# Side-chain swaps in a minibinder against an EthD domain protein

Target, an EthD domain-containing protein from Pleosporineae: MPISILAFYTRDPDLTPEEFQTYMDDTHMPLIKEVFGPQAPVSCTLRYPVRVKSGAGDRLGAPTSTQKRADPDAPVVLVGEPSDLEWDAMSELTFRDELHVQQCLSILNSPDGQRLRDDEERFTVPEKLRVVLMGNMGTTMQA

Starting binder, 84 residues: PTREERRRAIADRYLMLQFRAKAIFYARHLAEIKAAGTGDAGEQIAALVADHRAYLASFRDEDLPNSWREAQRIYEDFKELARQ

Backbone model:
């Protein structure tokens, strides 16, 4: 039975959203692929909240936009406030089964996996990482 | 916190992630065994408890400096659930 896990990353406050996304896409993701090798997840997708350089995201539906200047890095939050969003990237990882999950986590916790944990410190706030085990989506009778 | 302390805290959280994921899989398997209700369910449950105990024993407390007691509590809670 396939297993989905979500990981929510928070960018290092010293990075812009663009710098964060570029590092994730161009440096960190290739490192993940290298470290996991044949045991890499079946799929890994990344999503980043939309941000509008004019600061429009800070003003949409947010009473806090009365501040002196709209934040050009504020995410577009269609219901709620930009400050309600505590992460900057969401990844969905899909695994073949429970064994595959455990194999990947063992690699992550091996000496080779230290390279990944060290790299996360360079562009994320690791203390804010959230990892959530997801239930089956669109469950059918074959579940 | 120092850089070294931070690295250890991060490592502890990732090891605990692995342990929690495995613990959830043990709990799901226990539920499946109970739902199936086969005549050998007791043997299957005992084997599952032994496997969980062996898995916990494969970690040393120095590997989980901040979370060792939580890992132990998760196993003890599993044992109690298995007994019910």
């Amino acid at each position: 039975m396939p297993i989905s896990i979500l990981a929510f990353y928070t960018r290092d406050p010293d990075l812009t959203p663009e710098e964060f996304q570029t590092y994730m896409d161009d440096t960190h993701m290739p490192l993940i692929k290298e470290v996991f090798g044949p045991q890499a997840p079946v799929s890994c997708t990344l999503r980043y909240p939309v941000r509008v350089k004019s600061g429009a995201g800070d003003r949409l539906g947010a009473p806090t936009s009365t501040q002196k200047r709209a934040d050009p890095d504020a995410p577009v939050v269609l219901v709620g406030e930009p400050s309600d969003l505590e992460w900057d990237a969401m990844s969905e990882l899909t695994f073949r089964d429970e064994l595959h999950v455990q194999q990947c986590l063992s690699i992550l916790n091996s000496p080779d996996g230290q390279r990944l944990r060290d790299d996360e410190e360079r562009f994320t706030v690791p203390e804010k990482l959230r990892v959530v085990l997801m239930g089956n989506m669109g469950t059918t009778m074959q579940a | 916190p120092t850089r070294e302390e931070r690295r250890r805290a991060i490592a502890d959280r990732y090891l605990m992630l692995q342990f929690r994921a495995k613990a959830i899989f043990y709990a799901r398997h226990l539920a499946e065994i109970k739902a199936a209700g086969t005549g050998d369910a007791g043997e299957q449950i005992a084997a599952l408890v032994a496997d969980h105990r062996a898995y916990l024993a494969s970690f040393r407390d120095e590997d989980l400096p901040n979370s060792w007691r939580e890992a132990q509590r998760i196993y003890e809670d599993f044992k109690e659930l298995a007994r019910q």

The site ran across the target's helices, from E98 to K128, and onto neighbouring strand residues, including I3, V131 and L133. The binder lay along it with helix 1, which had arginines facing acidic target residues at one end and mostly nonpolar contacts toward the other. A prediction model produced every structure and binding outcome described here, and none was measured.

Each step made several swaps in the parent sequence, meaning the best binder up to that point.

## Step 1

Evaluating R7Y, L17M, F25E and Y55F suggested much poorer binding to the target. The variant had no reliable pose, so only the old contacts offered clues. Binder F25 had rested against target I3, E98, V101 and Q102, where a glutamate would plausibly be repelled by E98. R7Y also removed the charge that paired with target D118. The parent sequence was kept.

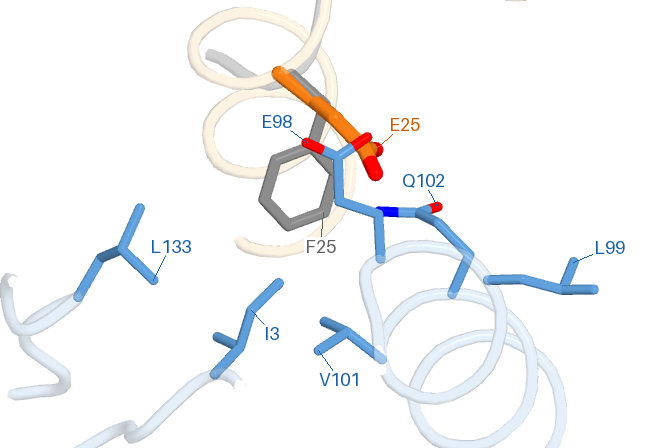
F25E laid onto the parent's pose near target I3, E98, V101 and Q102, with the old side chain gray, the new one orange and target residues blue. In every panel, a dashed line is a polar contact in that particular model; the discussion ignores those that don't recur across predictions.

## Step 2

With L15F, Q18A, K22M and F25D, predicted binding went down sharply, and the model could not place the binder with confidence. Alanine could not make the hydrogen bonds that binder Q18 had formed with target S106 and N109. Aspartate at 25 offered a short, charged side chain in place of a broad nonpolar ring. Either could have contributed, and the swaps were dropped.

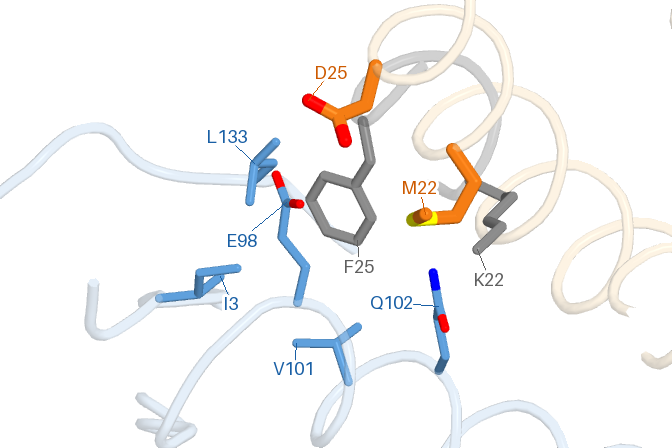
F25D and K22M with target I3, E98, V101, Q102 and L133.

## Step 3

Edited by A11E, L17N, F25L and R28Q, the binder was expected to bind far less strongly and was set aside. No dependable pose emerged. Binder L17 had packed against target L105 and V131, nonpolar partners that give an asparagine amide little to bond with. Leucine kept position 25 hydrophobic but was smaller than the ring. Binder A11 and R28 had only grazed the target.

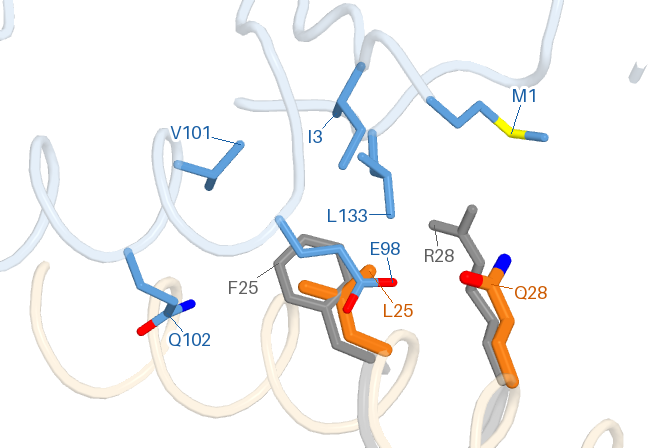
F25L and R28Q laid onto the parent's pose beside target M1, I3, E98 and L133.

## Step 4

The prediction for R7H, L15T, Q18K and F25H placed the variant far below the parent sequence, which stayed. Its position on the target was uncertain. Histidine is usually neutral, so it was probably a poor substitute in the salt bridge from binder R7 to target D118, and it is more polar than phenylalanine at 25. Lysine at 18 could donate hydrogen bonds but, unlike glutamine, not accept them.

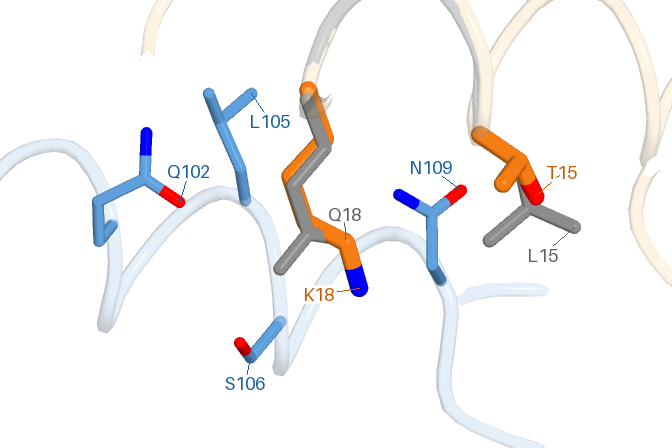
Q18K and L15T laid onto the parent's pose near target L105, S106 and N109.

## Step 5

Modelling I10Q, Q18D, K22L and F25A pointed to much weaker binding, with no trustworthy pose, and none was retained. Binder I10 had packed against target R117, E121 and P126. Even charged residues offer carbon stems to pack on, which may explain why isoleucine fitted there. Alanine at 25 removed the whole ring, and aspartate shortened the reach of position 18.

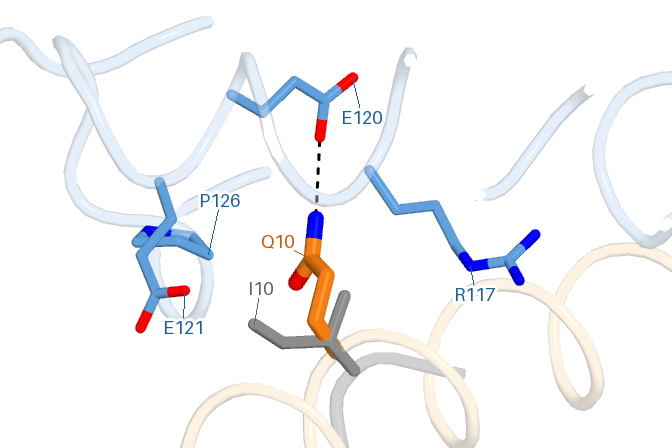
I10Q with target R117, E120, E121 and P126.

## Step 6

Under R6S, R7I, I10L and I24Y, computed binding fell steeply and the pose became unreliable. Binder R6 had formed salt bridges with target E121 and E127, and binder R7 with target D118. Removing both charges left this acidic patch without those partners, a plausible cause, though the bulkier tyrosine beside target L133 could also have mattered. The parent sequence stood.

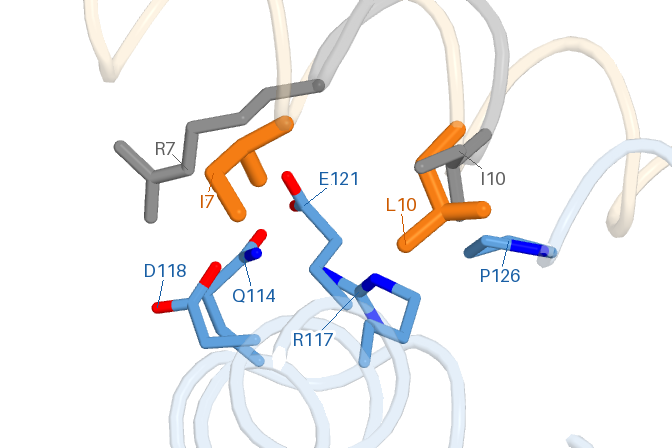
I10L and R7I laid onto the parent's pose near target Q114, R117, D118, E121 and P126.

## Step 7

Carrying R13M, L15E, Q18R and F25L, the binder was predicted to hold the target much less strongly. It had no settled pose and was discarded. Binder R13 had hydrogen-bonded to the backbone of target P126 and lain against E127. Methionine is long but has no side-chain donor for such a bond. The other three swaps all altered contact residues too, so the cause remained open.

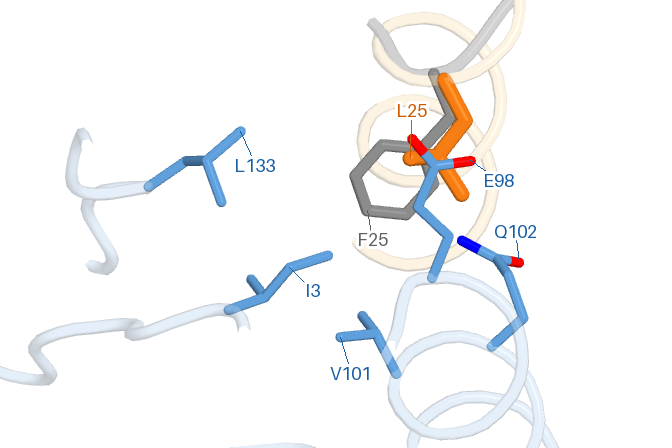
F25L laid onto the parent's pose among target I3, E98, V101 and Q102.

## Step 8

D12N, R13K, A21V and Q84R together came out about level with the parent sequence in predicted binding. Binder K13 kept the hydrogen bond to the target P126 backbone, formed a salt bridge with E120 and packed against L129 in place of E127. A long, positive donor thus seemed sufficient here. Binder V21 packed against target L105, which alanine had only brushed, while positions 12 and 84 had no steady contact. The added contacts brought no clear gain, and the swaps were not carried forward.

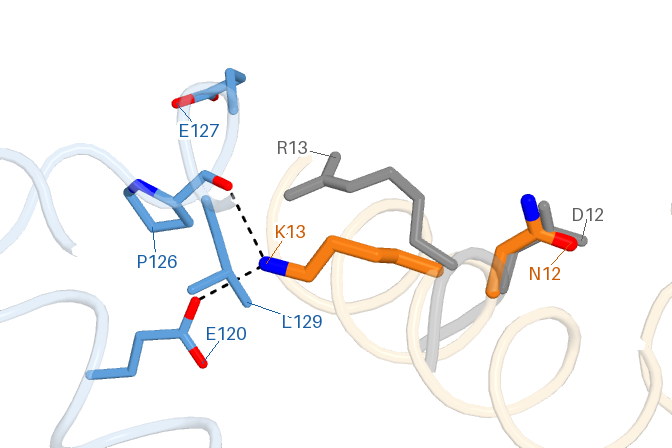
R13K and D12N with target E120, P126, E127 and L129.

## Step 9

Assessing R6L, L15F, Q18S and R28A suggested far poorer binding, and the model found no convincing pose. Leucine at 6 could not pair with target E121 and E127. Serine at 18 was probably too short to both cover target L105 and reach N109, as glutamine had. The parent sequence was unchanged.

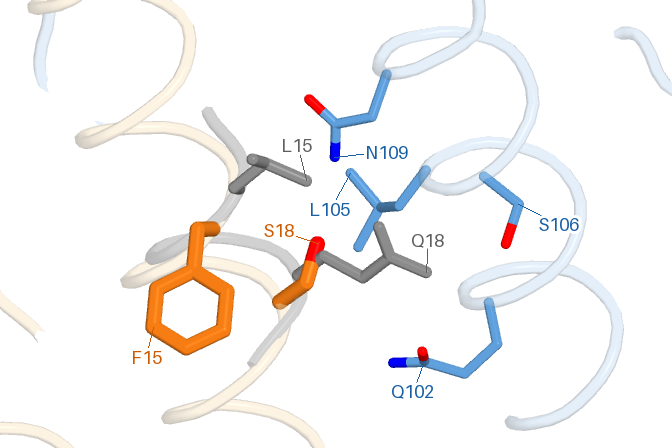
Q18S and L15F laid onto the parent's pose near target Q102, L105, S106 and N109.

## Step 10

With L17R, Q18E, K22Y and R28E, expected binding dropped a long way, leaving no credible pose, and the set was rejected. Arginine at 17 brought a charge to the nonpolar surface of target L105 and V131, a likely penalty. Glutamate at 28 added an acid near target E98. Q18E preserved the side chain's shape, and its own effect could not be separated.

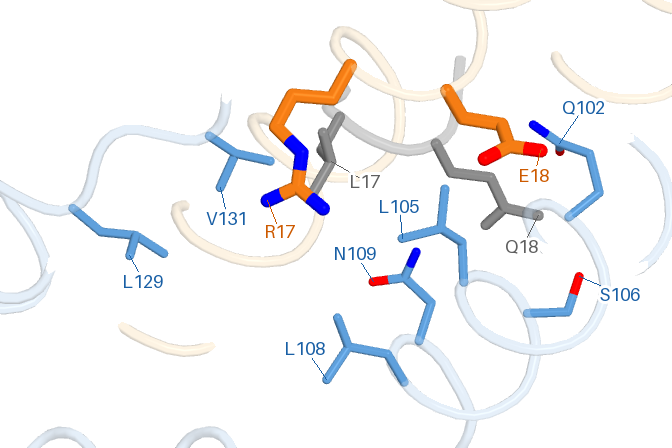
Q18E and L17R laid onto the parent's pose near target L105, N109, L129 and V131.

## Step 11

Given R7K, Y14F, K22N and F25I, the binder was modelled as binding far more weakly, with its placement unresolved. Binder Y14 had packed against target L108, R117 and L129, made a backbone hydrogen bond with N109 and bonded to E120. Phenylalanine kept the ring but lacked the hydroxyl for that last bond. Isoleucine also replaced the ring at 25 with a branched shape. These fairly conservative swaps were not kept.

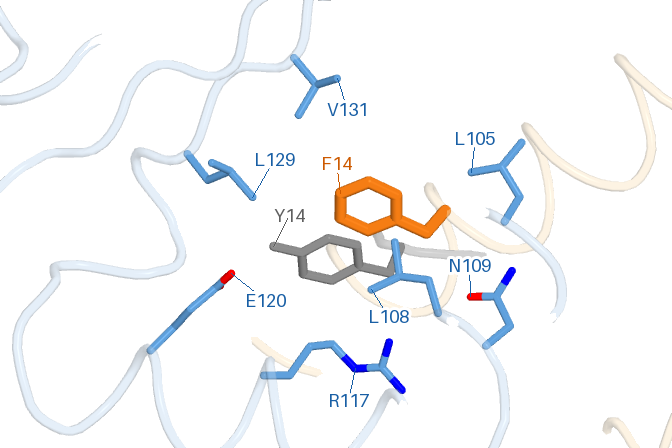
Y14F with target L108, N109, R117, E120 and L129.

## Step 12

The variant with I10R, A21L, K22P and R28E ranked far below the parent sequence in predicted binding and was abandoned. No firm pose was obtained. Proline at 22, where lysine had packed against target Q102, may have distorted helix 1 because it lacks a backbone NH. Arginine at 10 also put a positive charge beside target R117.

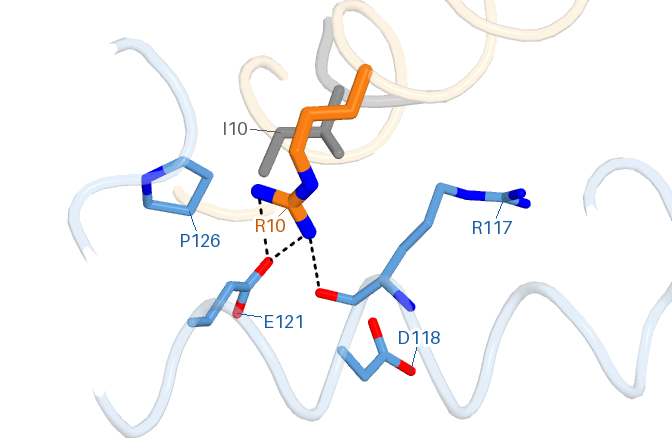
I10R with target R117, D118, E121 and P126.

## Step 13

Modelling Q18E, I24V, A27R and H29R suggested better binding to the target, and this variant became the parent sequence. Binder E18 still packed against target L105 and bonded to N109, though no longer to S106. Binder V24 kept the contact with target L133, and neither new arginine touched the target steadily. Binder I10 lost its packing on target R117, and binder L15 its backbone bond to N109.

These contacts did not explain the gain, and no single swap could be credited. The result did show that Q18E, also present in step 10, could be tolerated.

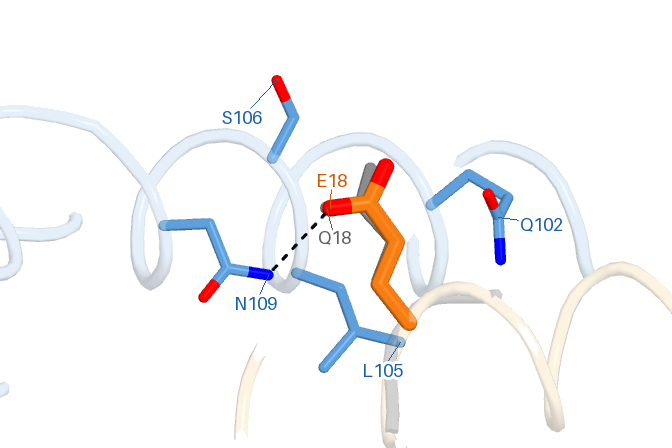
Q18E with target Q102, L105, S106 and N109.

## Step 14

After R13H, Y14M, E18R and F25Y, predicted binding went down heavily and no pose was well supported. In the new parent sequence, binder R13 bonded to the backbone of target P126, E127 and L129, a span histidine probably could not cover. Methionine at 14 lost both ring and hydroxyl, while position 18 reversed its charge. None of the swaps was adopted.

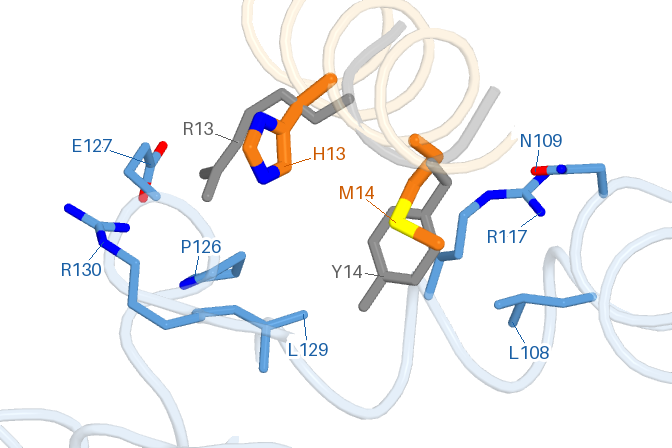
R13H and Y14M laid onto the parent's pose near target L108, R117, P126, E127 and L129.

## Step 15

Edited by R6L, Y14F, A21G and F25M, the binder was expected to bind much less strongly and could not be positioned reliably. The swaps removed the charge facing target E121 and E127, the hydroxyl facing target E120 and the ring beside target V101. Glycine may also have loosened helix 1. The parent sequence remained.

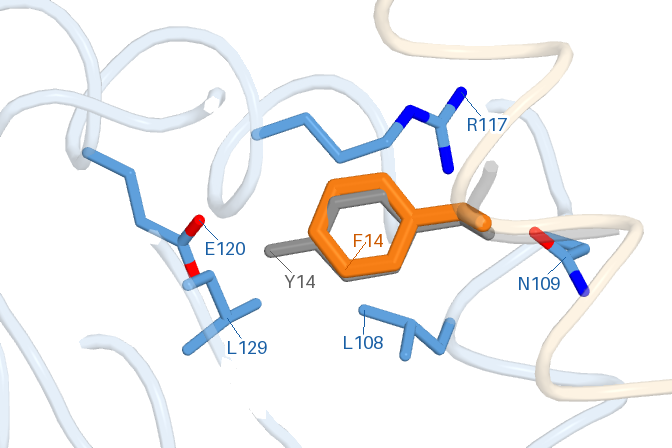
Y14F laid onto the parent's pose among target L108, N109, R117, E120 and L129.

## Step 16

The prediction for A57Q, E62K, D63L and Y75F placed the variant above the parent sequence, which it replaced. These positions lay in helix 2, the following loop and helix 3, and none had steady target contact before or after. Elsewhere, binder Y55 gained a hydrogen bond to target Q102. The swaps may have shifted helix 2 a little, or the loss of two acids may have suited a site with several of its own, but both ideas remained untested.

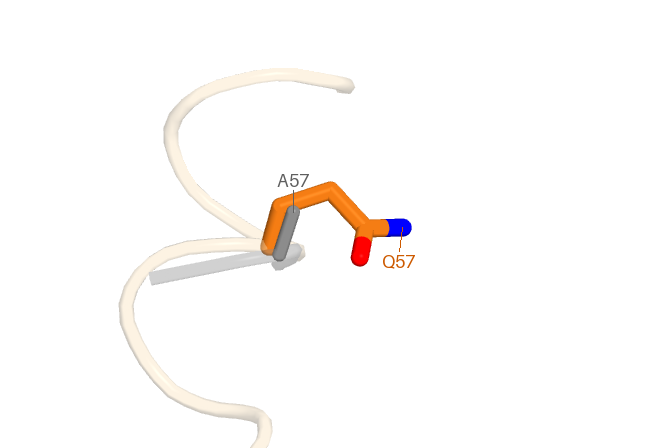
A57Q, with no target residue close enough to be drawn.

## Step 17

Evaluating R3M, R13L, F25A and R28L indicated much poorer predicted binding, so they were dropped. Binder L13 only skimmed target P126 and E127, without arginine's backbone hydrogen bonds. Binder A25 retained target E98 but lost I3, V101 and Q102, and the bond from binder Y55 to target Q102 disappeared. Positions 3 and 28 had little or no contact to lose, so the thinned contacts at 13 and 25 seemed the likeliest cause.

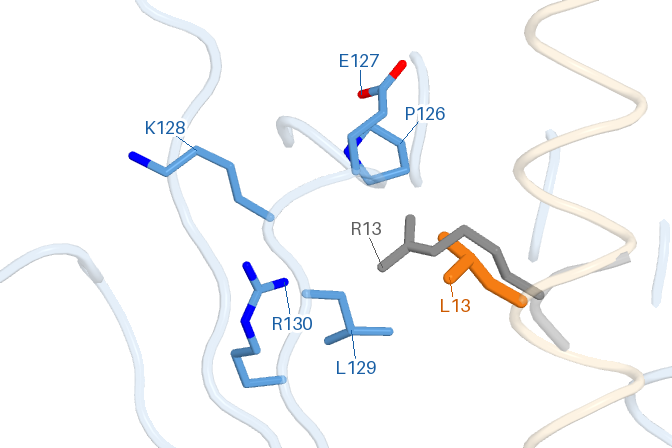
R13L with target P126, E127, K128, L129 and R130.

## Step 18

With R13S, L17Y, E18N and R28K, computed binding declined greatly and the pose was in doubt. Serine was probably too short to reach the target backbone as binder R13 had. Tyrosine at 17 may have crowded target L105 and V131, and asparagine shortened the side chain that bonded to target N109. The parent sequence was retained.

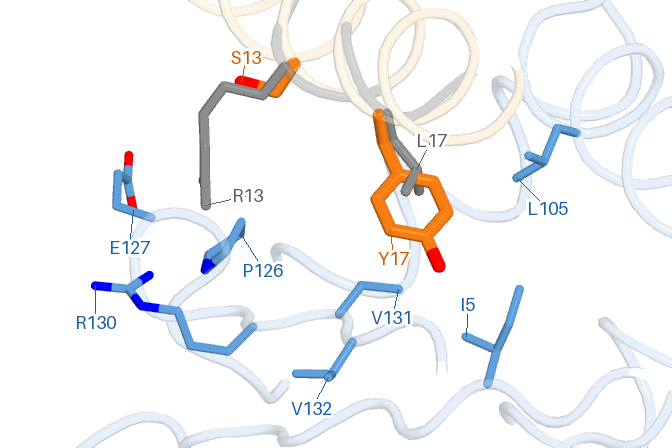
R13S and L17Y laid onto the parent's pose near target L105, P126, E127 and V131.

## Step 19

Bearing R6H, R13E, L15F and R28K, the binder was predicted to bind far less strongly and was not taken forward. Binder H6 packed against and hydrogen-bonded to target E127, but both salt bridges were gone. Binder E13 made only glancing contact with target P126, consistent with a carboxylate being unable to donate to backbone carbonyls. Binder F15 still packed against target N109 and binder K28 remained peripheral, which pointed toward positions 6 and 13.

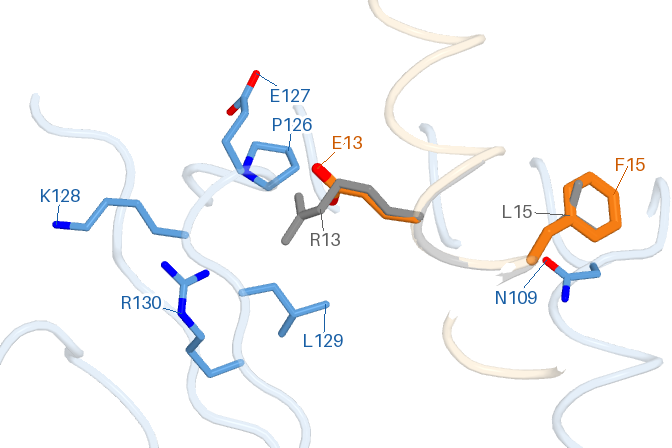
R13E and L15F with target N109, P126, E127 and L129.

## The final design and what the target wants

The best design came from step 16: PTREERRRAIADRYLMLEFRAKAVFYRRRLAEIKAAGTGDAGEQIAALVADHRAYLQSFRDKLLPNSWREAQRIFEDFKELARQ

It carried Q18E, I24V, A27R, H29R, A57Q, E62K, D63L and Y75F. Its modelled interface was confident, and its predicted binding was far better than the starting binder's.

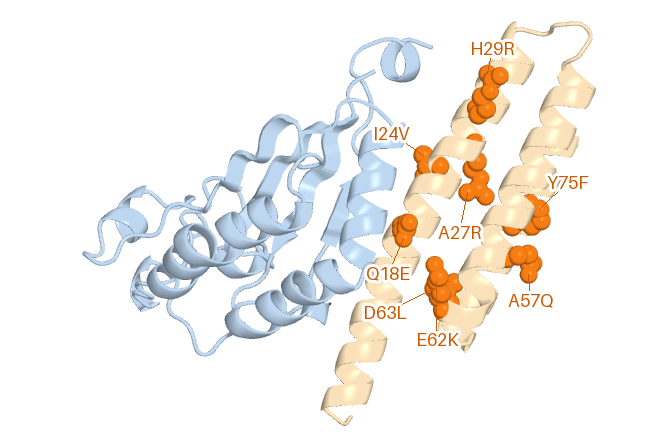
The final complex, with the target pale blue, the binder pale orange and side chains that differ from the start as orange spheres.

Because swaps always came in groups, the preference at each position is an inference. The predictions favored arginines at binder positions 6 and 7, facing target E121, E127 and D118, and a long positive donor at 13, arginine or lysine, for the backbone around target P126. They favored tyrosine at 14, with its ring on target L108, R117 and L129 and its hydroxyl toward E120.

Nonpolar packing came from binder I10 on target P126, binder L17 on target L105 and V131, and isoleucine or valine at 24 on target L133. Phenylalanine was favored at 25, against target I3, E98, V101 and Q102, and every variant replacing it fared far worse. Glutamine or glutamate at 18 suited target L105 and N109, while binder K22 and Y55 met target Q102.

The predictions argued against removing the positive charges at 6, 7 and 13, putting polar groups at 17 or 25, and placing proline or glycine within helix 1. Both predicted gains came from leaving the main contacts largely intact while changing residues with little or no direct hold on the target.